Q: The target is a bacterial DNA polymerase, possibly just one domain of it: MDKFIEEHREIIKRLATLRGATRVRLFGSLARDEGGPKSDIDFLVDLEEGRSALALGGLLKDLEECLGRRVDVVTPMALHPRIREDVLKQAVDL

The starting minibinder is: MIKVKEEEYKGFKILFIKDEDNGVYYYEIEKDGKIYEDFGVFSSKIDFLRKYGESVIDYIENN

Structure prediction before any mutation:
Amino acid sequence: MDKFIEEHREIIKRLATLRGATRVRLFGSLARDEGGPKSDIDFLVDLEEGRSALALGGLLKDLEECLGRRVDVVTPMALHPRIREDVLKQAVDL
Amino acid sequence: MIKVKEEEYKGFKILFIKDEDNGVYYYEIEKDGKIYEDFGVFSSKIDFLRKYGESVIDYIENN
């Protein structure tokens, strides 16, 4: 796990839970240990059943404010089916 | 919520929308009056949303 992410693991999970997330994973370059200190952070987030994806707007804002870095927030269902399996296999649970 | 930009890809429109309360963006897709919405992708940069919108359109066109 990227060292910066590990240092903020608990606050990330807390912010996500407050917004209705049931699971938070890291994917993309940081999950592959290919990111640098300026790399964007890609979070894969599962939401409570029935919660609208619009809740993720607040989560994205919270995460960027907390971490001071650019963040993307993505649900598994938002991934193109062609790449979804590969992303899910490489994603790392926080 | 306000539409801030619109791009066309393979006959679909990708509508970039700002969540003004949170200062972040998401997208919707439109074709022939039909709106595809509630995608689970949010970003602080529109350029990152484009690839997700195009991927969805590619999937629709190939299936």

A: All structures and outcomes here come from comparing computer predictions, not from measurements.

Q: What does K3L do?

A: The binder's Lys3, in the first strand, has no consistent target contact. Predicted binding is essentially unchanged, and the starting design stays as the parent, the design being built on. The candidate cannot be placed reliably, so contacts offer no explanation.

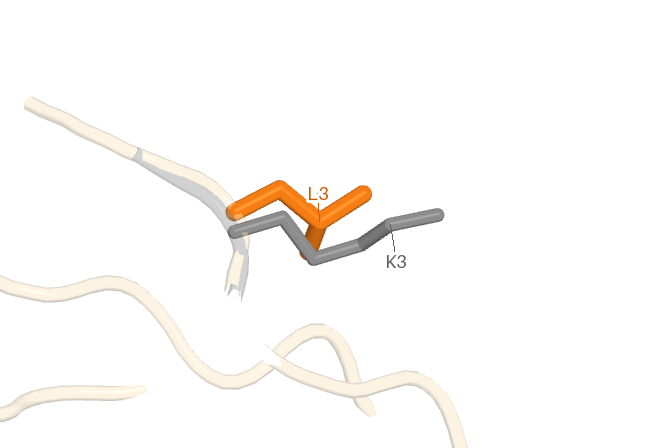
K3L, with the old side chain gray and the new one orange; target residues, blue in other close-ups, are too distant to be drawn. Each close-up shows one of several predicted models, with close polar atoms joined by dashes; the text follows the consensus of the predictions, so the two can differ.

Q: And F39P?

A: The binder's Phe39, in a loop, only grazes target Ala53. Proline brings a predicted gain and is kept. It rests against target Leu54, and the neighbouring binder Gly40 adds a backbone hydrogen bond to target Thr75. Proline's rigid ring may hold the loop in a suitable shape.

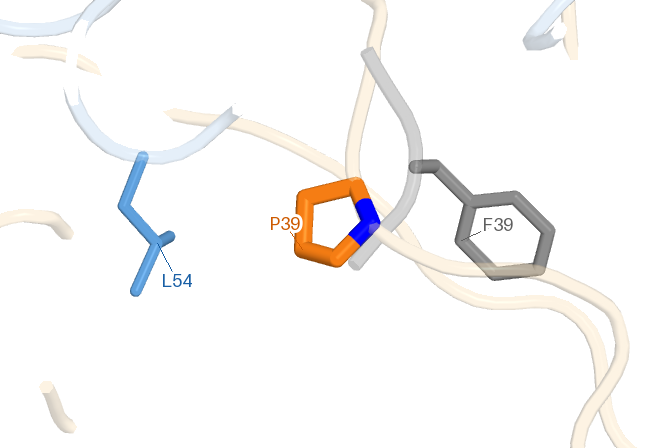
F39P beside target Leu54.

Q: What about F42Y with S43L?

A: Both lie in the binder's fourth strand. Phe42 contacts target Ala53, Leu54, Leu56 and Gly57 and pairs its backbone with Val73, while Ser43 hydrogen-bonds to target Arg70 and Asp72. This candidate is expected to be a much weaker binder and is dropped. No reliable complex emerges. Burying a hydroxyl or losing the serine's hydrogen bonds could each be responsible.

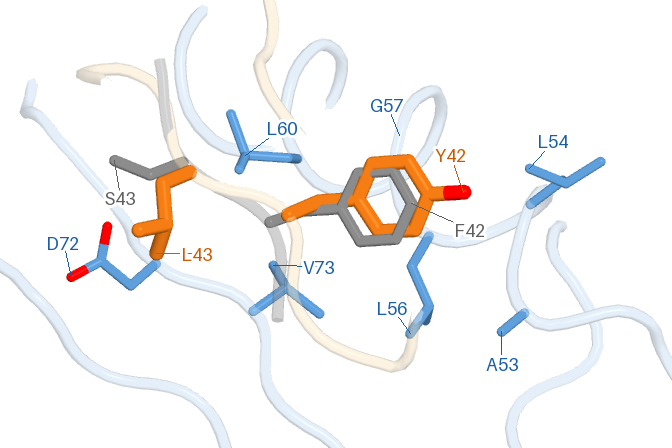
F42Y and S43L near target Ala53, Leu54, Leu56, Gly57, Asp72 and Val73.

Q: How do G40Q and Y59P fare?

A: The binder's Gly40 bonds through its backbone to target Thr75, and its helix residue Tyr59 leans on target His80. The modelled interface deteriorates, so the parent stays. Gln40 bonds to target Thr75 and reaches Ala78, and Pro59 meets target Pro81, but binder Pro39 and Tyr52 lose target Leu54 and Leu79, respectively. Proline may disturb the helix, though the two effects cannot be separated.

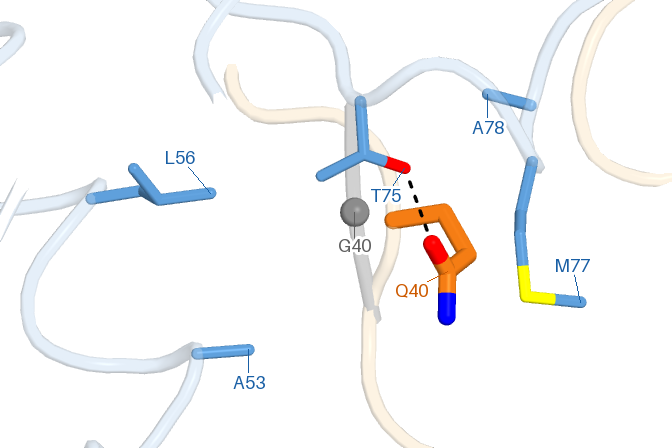
G40Q near target Thr75, Met77 and Ala78.

Q: What happens with Y26F and Y52N?

A: Tyr26, in the binder's third strand, touches target Leu54, and Tyr52, in its helix, covers target Val74 and Leu79. The predicted loss is large, and the pair is discarded. There is no dependable bound structure. Small, polar asparagine plausibly suits that hydrophobic patch poorly, but it is not tested alone.

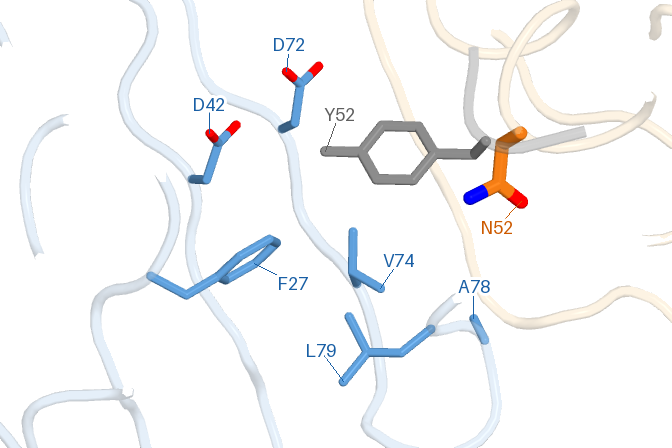
Y52N near target Phe27, Val74, Ala78 and Leu79.

Q: And N22Q?

A: The binder's loop residue Asn22 nestles against Gly57, Gly58 and Lys61 of a target helix. Glutamine is expected to hurt badly, so asparagine remains. The binder's placement becomes uncertain. Glycines allow a close approach to a helix, and perhaps that fit leaves no room for an extra methylene.

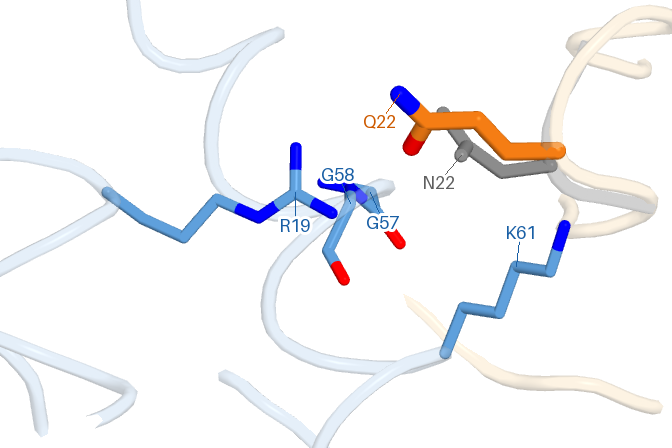
N22Q near target Arg19, Gly57, Gly58 and Lys61.

Q: What comes of F42N with Y52W?

A: Binder Phe42 lies against target Ala53, Leu54, Leu56 and Gly57, and binder Tyr52 against target Val74 and Leu79. The modelled interface deteriorates sharply, and neither substitution is kept. New contacts cannot be assigned with confidence. Asparagine may leave a hydrophobic site unfilled, tryptophan may be too bulky, or both.

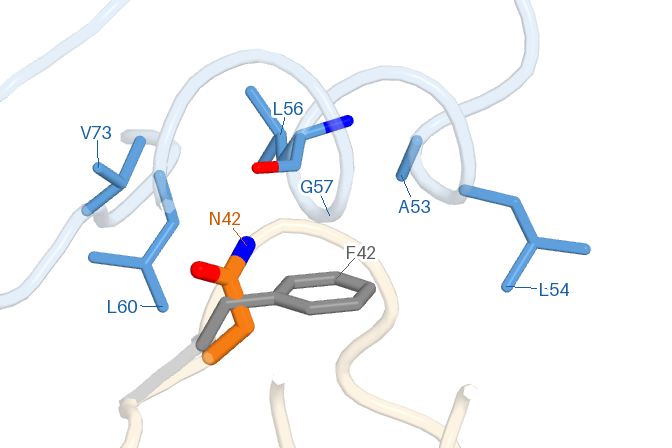
F42N laid onto the parent's pose, near target Ala53, Leu54, Leu56, Gly57, Leu60 and Val73.

Q: How about N22L with V56A?

A: Binder Asn22 meets target Gly57, Gly58 and Lys61, while Val56, in the binder's helix, just brushes target Ala78 and His80. A far weaker binder is expected, and the parent stands. No trustworthy arrangement is found. Leucine may fit poorly against the glycines, although trimming the valine could also contribute.

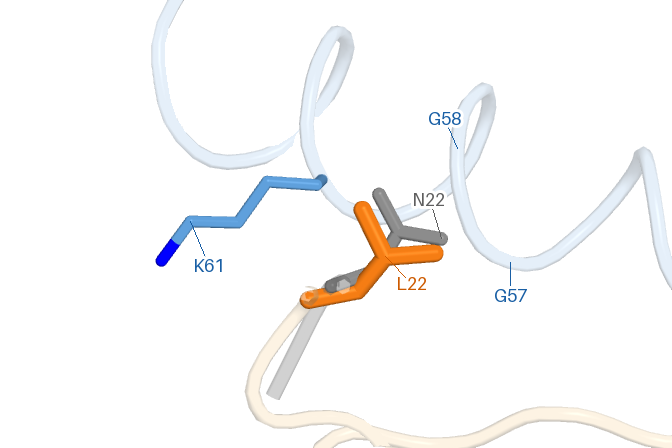
N22L beside target Gly57, Gly58 and Lys61.

Q: What does S55V do?

A: Ser55, in the binder's helix, makes marginal contact with target Ile83. Valine gives a predicted loss and is set aside. It only skims target His80, and binder Gly40 loses one hydrogen bond to target Thr75. A beta-branched residue may be unfavourable in the helix while adding little packing.

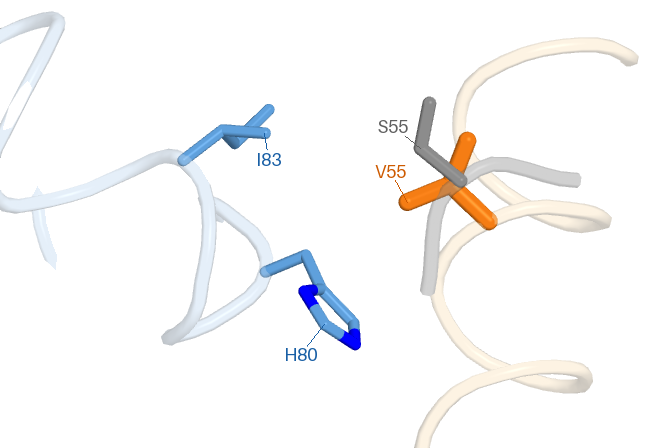
S55V near target His80 and Ile83.

Q: And V56M with Y59W?

A: Binder Val56 scarcely reaches target Ala78 and His80, and binder Tyr59 rests on that histidine. Together the substitutions are expected to help, and this candidate becomes the parent. Met56 contacts target Leu79 and His80, and Trp59 covers target His80 and Pro81. Binder Ser55 gains a hydrogen bond to the histidine, though Gly40 loses one to target Thr75. The larger side chains probably cover this surface more fully.

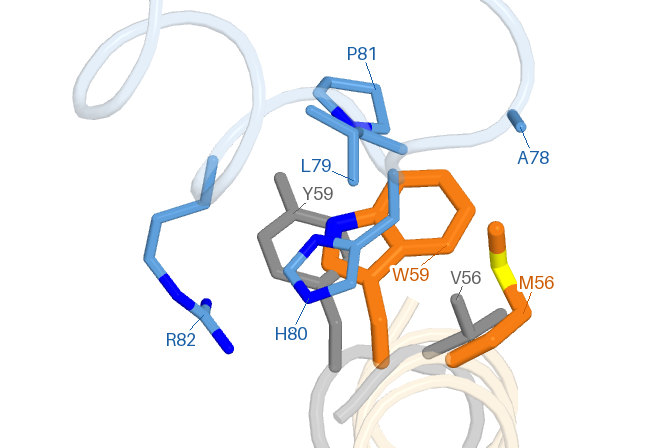
Y59W and V56M near target Ala78, Leu79, His80, Pro81 and Arg82.

Q: What is the effect of G40A?

A: The binder's Gly40 pairs backbone to backbone with target Thr75. Alanine is expected to hurt, so it is not adopted. It keeps the pairing, adds another hydrogen bond to target Thr75 and touches target Ala78. These contacts do not explain the loss.

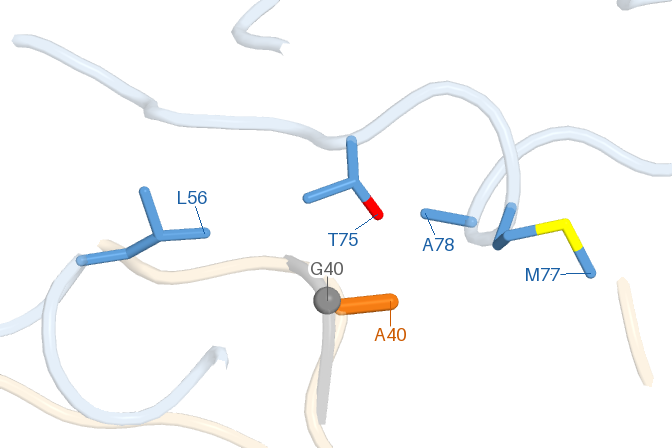
G40A near target Leu56, Thr75, Met77 and Ala78.

Q: What about W59Y?

A: Binder Trp59 lies over target His80 and Pro81. Returning to tyrosine brings a predicted loss, and tryptophan stays. Tyrosine touches the same two residues, so the broader indole ring probably packs better. This reversal isolates a benefit of Trp59, while that of binder Met56 remains unsettled.

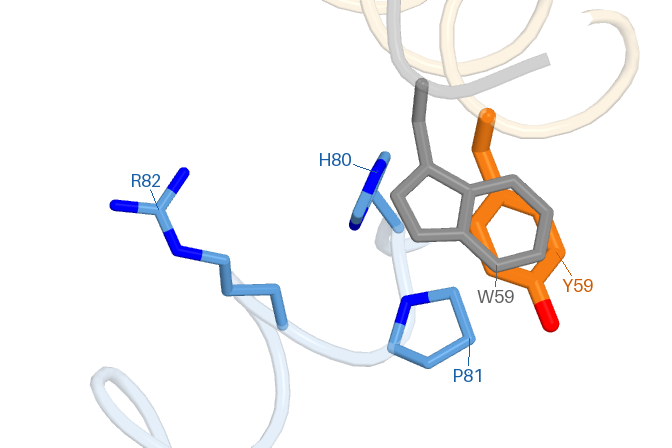
W59Y beside target His80, Pro81 and Arg82.

Q: How does S44K fare?

A: The binder's loop residue Ser44 hydrogen-bonds to target Glu64. The candidate is expected to be a stronger binder and takes over as parent. Lys44 lies along target Leu60 and Glu64 and forms a salt bridge with the glutamate, so both length and charge probably help. Binder Lys45 gains a salt bridge to target Asp40, and Gly40 regains its second bond to target Thr75. Binder Ser43 and Phe48 lose target Arg70, with Phe48 meeting target Asp72 instead.

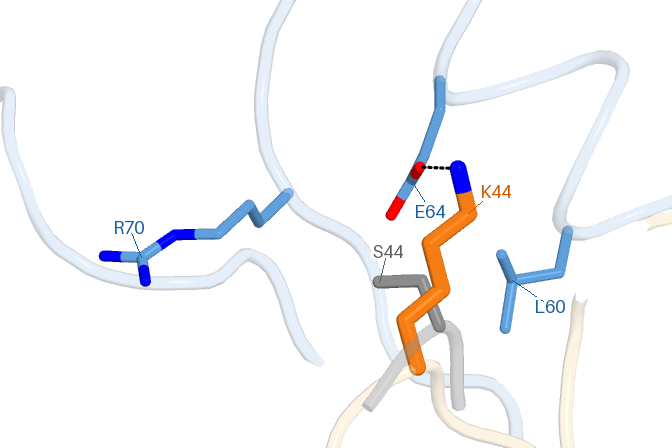
S44K near target Leu60, Glu64 and Arg70.

Q: And W59T?

A: In this parent, binder Trp59 spans target His80, Pro81 and Arg82. Threonine causes a large predicted loss and is rejected. It reaches only target Pro81. Binder Ser55 loses its hydrogen bond to target His80, and binder Met1 and Pro39 come off target Leu54. The big ring may therefore help seat the whole binder.

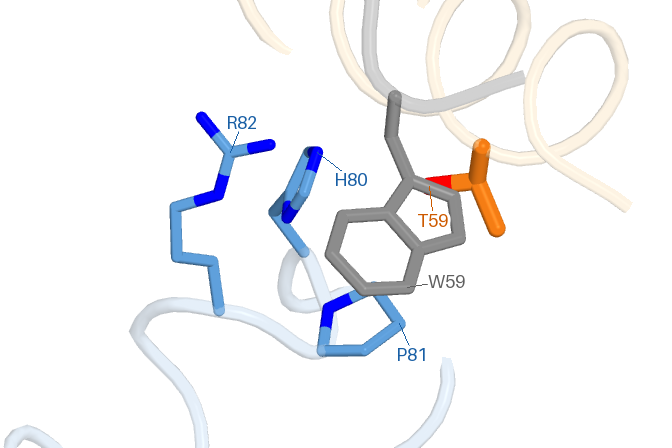
W59T beside target His80, Pro81 and Arg82.

Q: What happens with Y26F and G40S?

A: Binder Tyr26 touches target Leu54, and binder Gly40 makes backbone hydrogen bonds to target Thr75. The modelled interface improves, and both substitutions are carried forward. Those contacts persist, and Ser40 adds packing against target Met77 and Ala78. In the binder's helix, Tyr52 trades target Leu79 for Val74, Ser55 adds a backbone hydrogen bond to target His80, and Met56 reaches target Ala78. Binder Val24 loses target Gly57.

A closer fit around target Ala78 may contribute, but neither substitution can be credited alone. Since binder Phe26 is tolerated here, Y52N looks the likelier cause of the earlier paired loss.

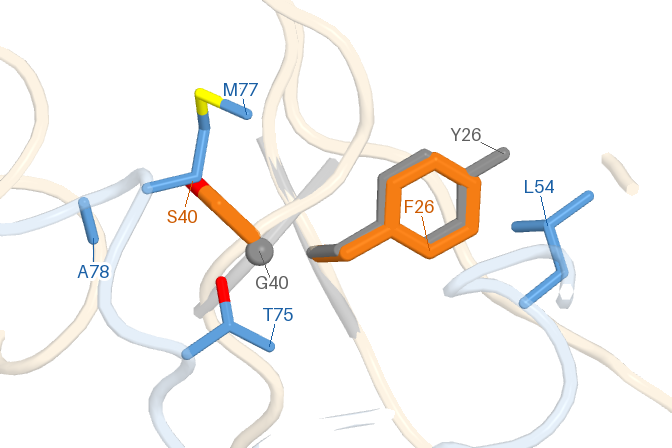
G40S and Y26F near target Leu54, Thr75, Met77 and Ala78.

Q: How about N22S with K45R?

A: Binder Asn22 contacts target Gly57, Gly58 and Lys61, and Lys45, in another binder loop, forms salt bridges with target Asp40 and Asp72. The pair is expected to hurt, and the parent is retained. Ser22 touches only target Gly57, which binder Phe42 loses and Val24 regains. Arg45 keeps both bridges but presses against the positively charged target Arg70. Reduced packing, charge repulsion or both could account for the loss.

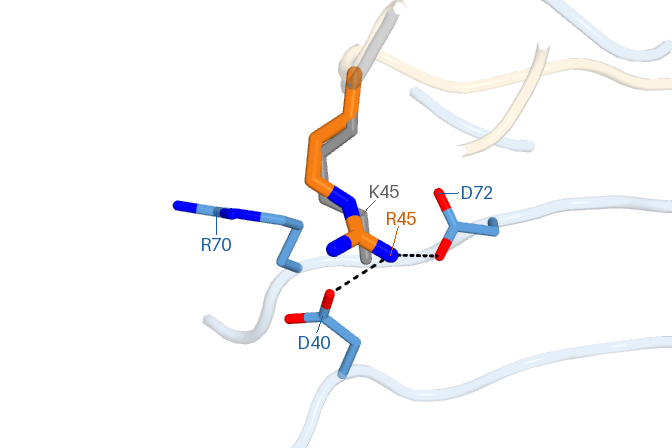
K45R near target Asp40, Arg70 and Asp72.

Q: Which design is best overall?

A: The one carrying Y26F, F39P, G40S, S44K, V56M and Y59W. It is expected to be a much stronger binder than the start, and its interface is predicted with confidence.

Its sequence is: MIKVKEEEYKGFKILFIKDEDNGVYFYEIEKDGKIYEDPSVFSKKIDFLRKYGESMIDWIENN

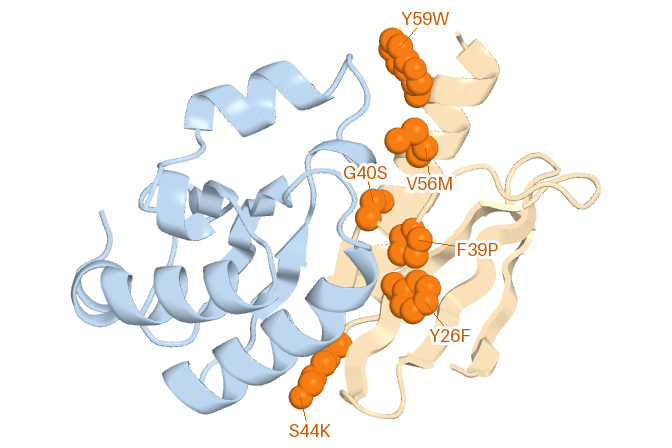
The whole final complex, with the target pale blue, the binder pale orange and side chains that differ from the start as orange spheres.

Q: What does this target want from a binder?

A: The predictions favour backbone pairing of binder residues 40 and 42 with target Thr75 and Val73, surrounded by hydrophobic packing. Binder Phe26, Pro39 and Phe42 gather around target Leu54, while binder Val41, Phe48 and Tyr52 cover target Val74. The target loop from His80 to Arg82 is best served by tryptophan at binder position 59, with Ser55 and Met56 alongside. Lysines at binder positions 44 and 45 match target Glu64, Asp40 and Asp72, and asparagine at 22 suits the target's helical glycines.

They argue against shrinking binder Trp59, lengthening Asn22 or putting valine at 55. Replacing binder Phe42, Ser43, Lys45 or Tyr52 also looks risky, though that evidence comes only from paired substitutions. At binder position 40, serine is favoured together with Phe26, yet alanine alone is a predicted loss, so extra contacts do not guarantee a gain.